Antibody Fv variants against a bacterial DUF6894 domain-containing protein

This site on a bacterial DUF6894 domain-containing protein posed a mixed chemical problem. Its strands and loops expose leucines and valines alongside arginines and glutamates, so a binder must cover nonpolar surface while leaving charged groups with water or a partner. All structures and outcomes described here were computed, and none was measured.

Target sequence: MPRFFFHIRDGATLIEDPDGSELPDLAAAREEAAQGARFLLAEKLKAGEVLDGQRFEITSAEGVVLALLLFKDLVKLR

Starting Fv: VH: EVQLQQSGVELVRAGSSVKMSCKASGYTYTGLYTNWVKQRPGQGLEWIGYNSPKTGKTTYNEKFKGKTTLTVDKSSNTAYMQLRSLTSEDSAVYFCARRELDPDKQLEEYWGQGTTLTVSS VL: DIQMTQIPSSLSASLGDRVSISCRASQDVEYLLNWYQQKPDGTIKLLIYFADLLQSGVPSRFSGSGSGTDYSLTISNLEQEDIATYFCQQLHGTPWTFGGGTKLEIK

Numbering runs sequentially along each chain, and antibody residues are marked heavy or light. At the start, heavy Y33, heavy Y50 and light W96 surrounded target V64, and CDR-H2 met target E62. Light L32 and F50 covered target V65 and L68, light D52 paired with target R55, and CDR-H3 reached target A12 and L14. Each variant was compared with the parent, the best design up to that point.

Heavy Q106P gave a predicted gain and became the parent. This CDR-H3 position rested against target A12 both before and after, while light F50 lost its contact with target E57. Proline may have stiffened the loop, but the contacts did not explain the gain.

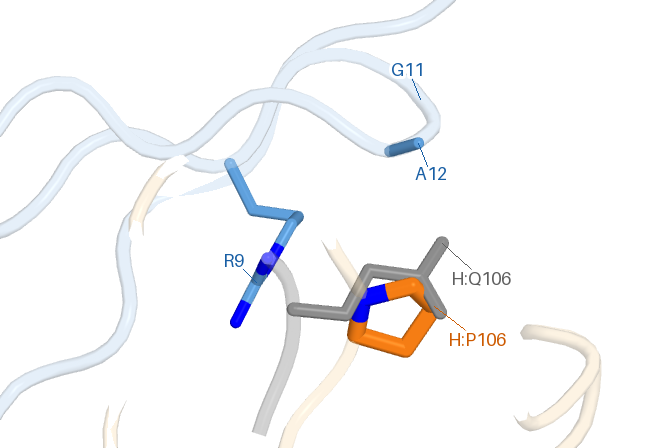
Heavy Q106P near target R9, G11 and A12, with the old side chain gray, the new one orange and target residues blue. In every panel, a dashed line is a polar contact in that particular model; only those that persist from model to model count as bonds in the text.

Heavy S52N was strongly disfavored by the calculation. Serine had sat against target E62, and asparagine instead hydrogen-bonded to that residue's backbone. Nearby heavy T55 lost its contacts with target A61 and E62, including a hydrogen bond, suggesting that the larger side chain disturbed the fit of CDR-H2.

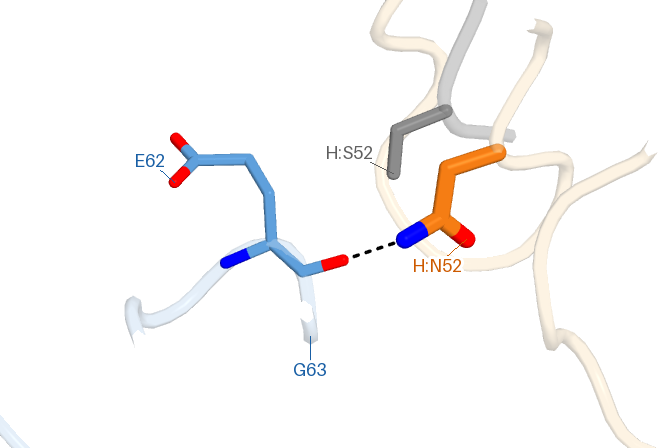
Heavy S52N with target E62 and G63.

Light W96L brought a large predicted loss. The CDR-L3 tryptophan had lain against target V64, whereas leucine found no lasting contact, and heavy T55 lost its packing with target A61 and its hydrogen bond to target E62. Leucine was probably too short to replace the indole ring.

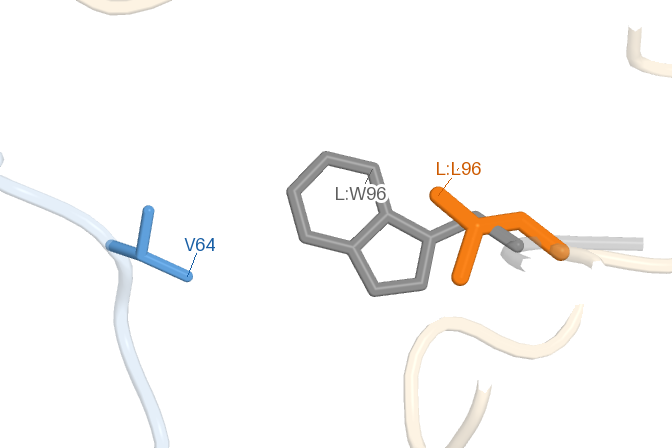
Light W96L with target V64.

Heavy L101F, light Y31F and light L53V were together disfavored. Heavy 101, in CDR-H3, moved from target L14 to E16. Light 31 gave up target L70 and only grazed L68, while light 53 left target R9 and only grazed R55. The salt bridge from light D52 to target R55 also disappeared. Looser light-chain contacts may have been the cost, but no single mutation could be blamed.

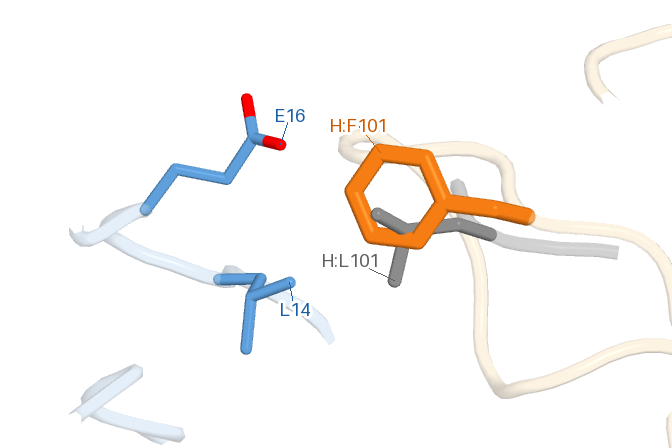
Heavy L101F with target L14 and E16.

For light L32S, the predicted loss was large. The CDR-L1 leucine had covered target L68, and with serine the antibody could not be placed reliably. A small polar side chain presumably could not sustain that hydrophobic contact.

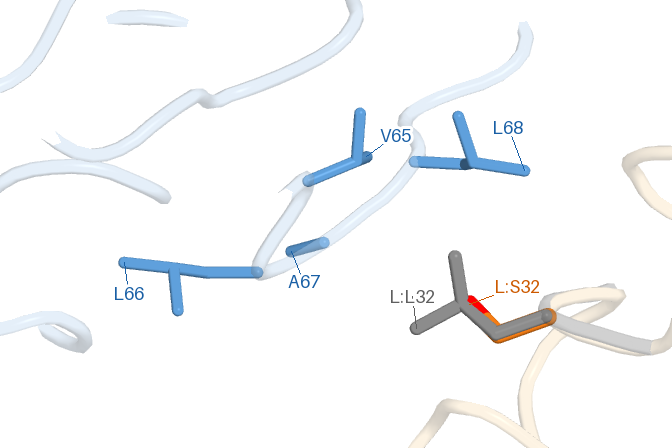
Light L32S laid onto the parent's pose, with target V65, L66, A67 and L68.

The calculation strongly disfavored heavy Y33R. The CDR-H1 tyrosine had lain across target G63 and V64, and the arginine variant yielded no dependable binding pose. A flexible, charged side chain was probably a poor match for this nonpolar stretch of loop.

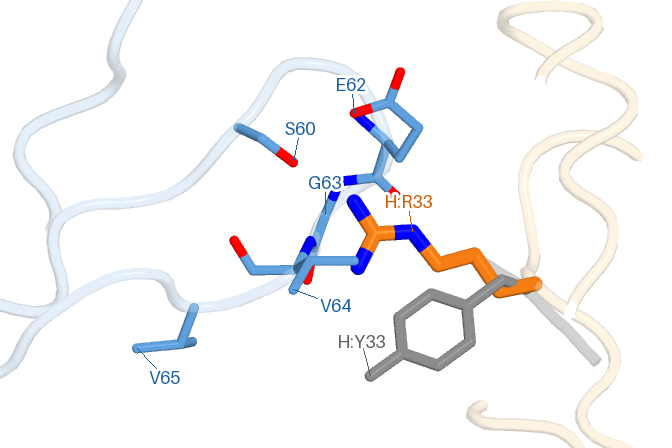
Heavy Y33R laid onto the parent's pose, with target S60, E62, G63, V64 and V65.

Heavy S52T produced a predicted loss. Threonine kept serine's contact with target E62, but heavy T55 again lost its packing with target A61 and its hydrogen bond to target E62. Both replacements at heavy 52 were larger than serine, which suggested little spare room there.

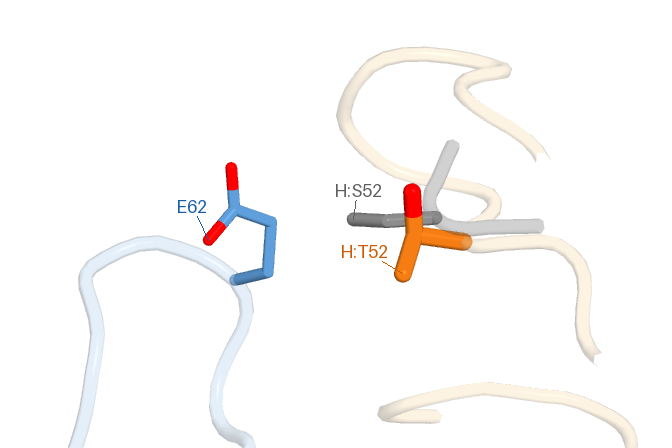
Heavy S52T with target E62.

Light L32P was strongly disfavored. Proline met target L66 in place of L68, and the antibody shifted. Heavy Y33 and Y50 gained contacts with target E62, and heavy R99 hydrogen-bonded to the backbone of target G63. However, both tyrosines left target V64 and heavy L32 left target G63. The new contacts apparently did not repay the lost nonpolar packing.

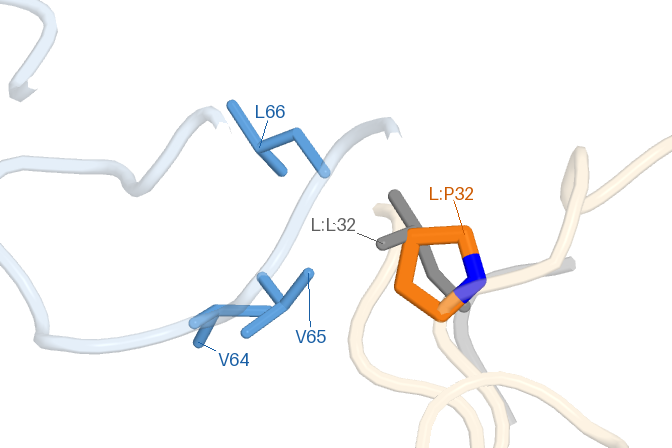
Light L32P with target V64, V65 and L66, the parent laid onto the new pose.

Light Y49Q, a framework mutation, was favored and carried forward. Tyrosine had only brushed target R9, E57 and V65, and glutamine only brushed target R55. Around target E62, heavy Y50 gained a hydrogen bond, heavy T55 lost one and heavy S52 lost its packing. A smaller polar residue may have suited the charged surroundings, though these contacts offered no clear explanation.

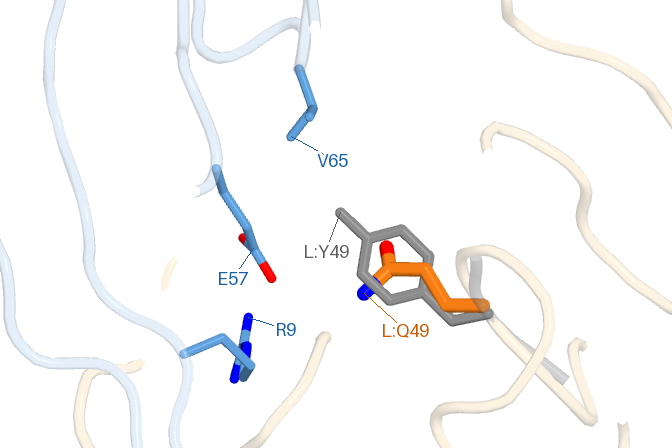
Light Y49Q with target R9, E57 and V65.

Heavy L32Y, Y33V and P106Q together gave a predicted gain and formed the next parent. Heavy 32 went from packing against target G63 to glancing contacts with target L14, E62 and G63. Heavy 33 kept target V64 and exchanged G63 for E62. The restored heavy Q106 stayed on target A12 and added a hydrogen bond to T13. Elsewhere, heavy S52 regained target E62, heavy L101 settled against target L14, and heavy K105 traded a backbone hydrogen bond to target R9 for backbone pairing with L14. Heavy K57 lost its salt bridge to target E62. A better-seated CDR-H3 may have contributed, but the three mutations' effects could not be separated.

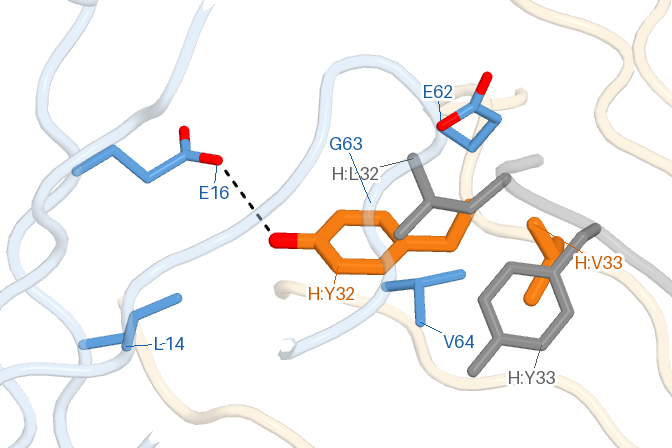
Heavy Y33V and L32Y with target L14, E16, E62, G63 and V64.

Heavy Y32A left the prediction about level, and the parent stayed. Alanine lost the tyrosine's glancing contacts, heavy L101 left target L14 and E16, and heavy K105 lost its backbone pairing. In possible compensation, heavy T55 hydrogen-bonded to target E62 and heavy L107 met target A12. The tyrosine ring therefore seemed dispensable.

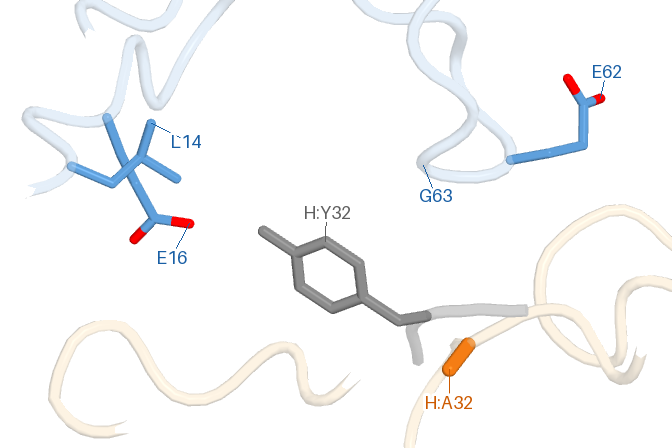
Heavy Y32A with target L14, E16, E62 and G63.

Light D52E was neither favored nor disfavored and was not kept. The longer CDR-L2 acid preserved the salt bridge to target R55, which probably mattered more than its length. Light F50 lost its backbone hydrogen bond to that arginine, while heavy K57 regained its salt bridge to target E62.

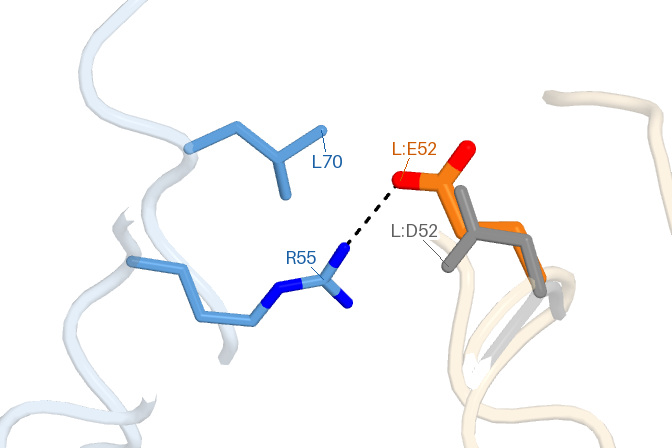
Light D52E with target R55 and L70.

Heavy G31K made no appreciable predicted difference and was set aside. The CDR-H1 glycine had scarcely reached target E62, whereas lysine formed a salt bridge with target E16, and light L53 picked up target G11. The new ion pair may have returned little more than it cost in lost hydration and flexibility.

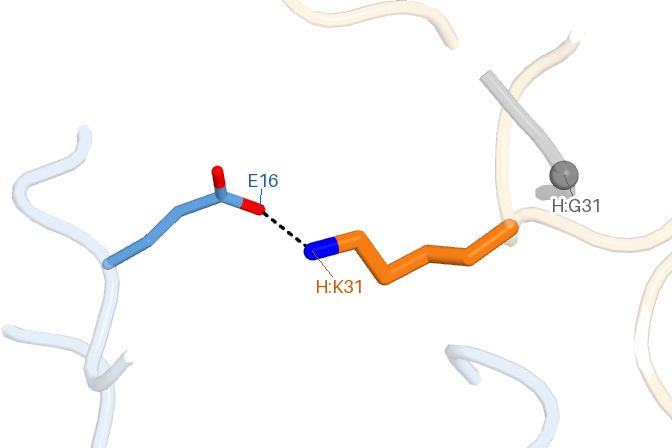
Heavy G31K with target E16.

With light Y31Q the prediction was essentially unchanged, and the parent was retained. The CDR-L1 tyrosine had rested on target L70 and hydrogen-bonded to D73, while glutamine merely skimmed target L68 and L70. Those tyrosine contacts apparently added little on balance.

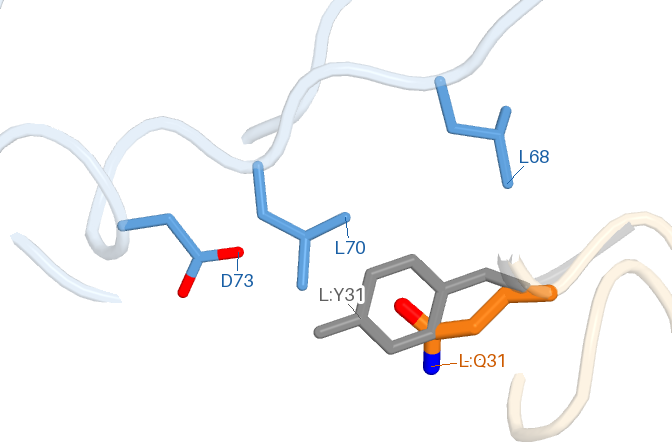
Light Y31Q with target L68, L70 and D73.

Combining heavy L101D, light E30R and light Y31H caused a large predicted loss. Heavy 101 left target L14 and E16 for salt bridges with target R9 and R55, close to the like charge of target E57. Light 30 lost its salt bridge to target R30, and light 31 lost target L70 and D73. The pose moved, separating heavy K105, Q106 and L107 from target L14, A12 and R9, respectively. The altered charges may have displaced CDR-H3, though no mutation was tested alone.

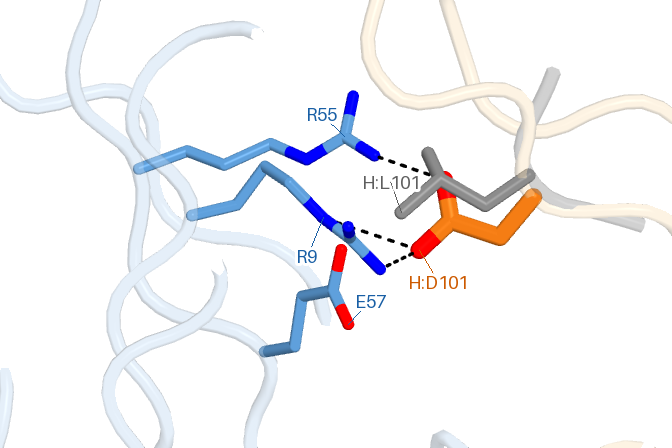
Heavy L101D with target R9, R55 and E57, the parent laid onto the new pose.

Light D52T was strongly disfavored by the calculation. Threonine lost the salt bridge to target R55 and held no stable contact. In a shifted pose, heavy Y32 reached target R9, E57 and V65, while heavy L101 left target L14 and E16 and heavy K105 lost its backbone pairing. Since glutamate had been tolerated, the negative charge appeared to anchor the pose.

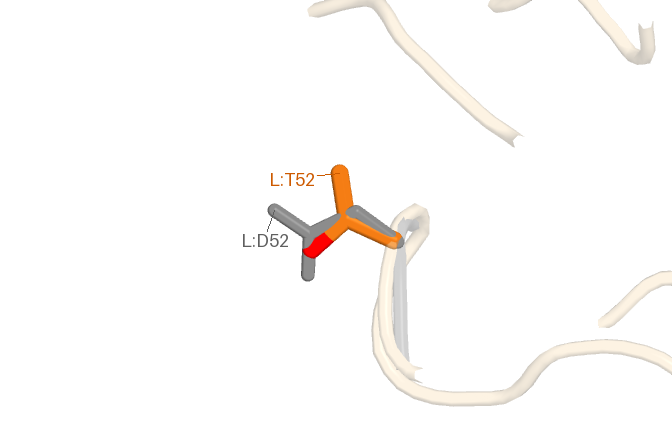
Light D52T, with the parent laid onto the new pose and no target residue near enough to draw.

Light L53E led to a predicted loss. The CDR-L2 leucine had packed against target R9 and R55. Glutamate formed a salt bridge with target R55 but sat near the like charge of target E57, and light D52 and F50 lost their bonds to that arginine. The added acid seemed to compete for a partner that was already engaged.

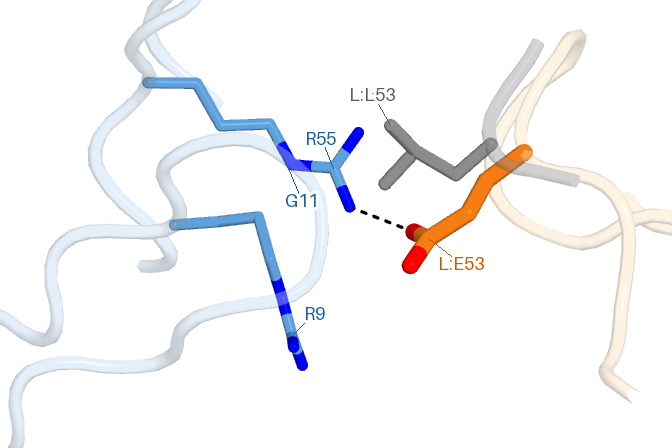
Light L53E with target R9, G11 and R55.

The best design overall carried heavy L32Y, heavy Y33V and light Y49Q, with heavy 106 back at its original glutamine. It showed a large predicted gain over the start. In its confidently modelled interface, light Q49 hydrogen-bonded to target R9, and heavy R99 paired with target E57 despite lying near the positive target R9.

Final Fv: VH: EVQLQQSGVELVRAGSSVKMSCKASGYTYTGYVTNWVKQRPGQGLEWIGYNSPKTGKTTYNEKFKGKTTLTVDKSSNTAYMQLRSLTSEDSAVYFCARRELDPDKQLEEYWGQGTTLTVSS VL: DIQMTQIPSSLSASLGDRVSISCRASQDVEYLLNWYQQKPDGTIKLLIQFADLLQSGVPSRFSGSGSGTDYSLTISNLEQEDIATYFCQQLHGTPWTFGGGTKLEIK

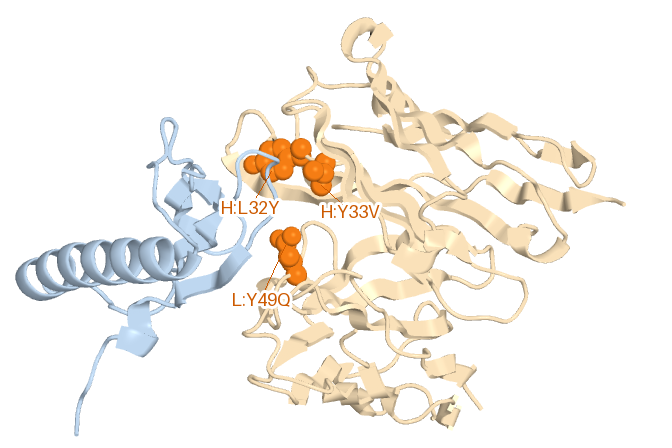
The final complex, with the target pale blue, the binder pale orange and side chains that differ from the start as orange spheres.

Taken together, the predictions favored nonpolar cover for target V64 and L68: tryptophan at light 96, leucine at light 32, and valine or tyrosine over arginine at heavy 33. At target R55 they favored an acid of either length at light 52, flanked by leucine at light 53. They preferred a small serine at heavy 52 beside target E62, and glutamine over tyrosine at light 49. Leucine at heavy 101, near target L14, had support only from combined mutations, while heavy 31, heavy 32 and light 31 tolerated the single changes tried. The predictions argued against enlarging heavy 52, removing the charge at light 52, placing a second acid next to it, or trading established hydrophobic packing for new polar bonds.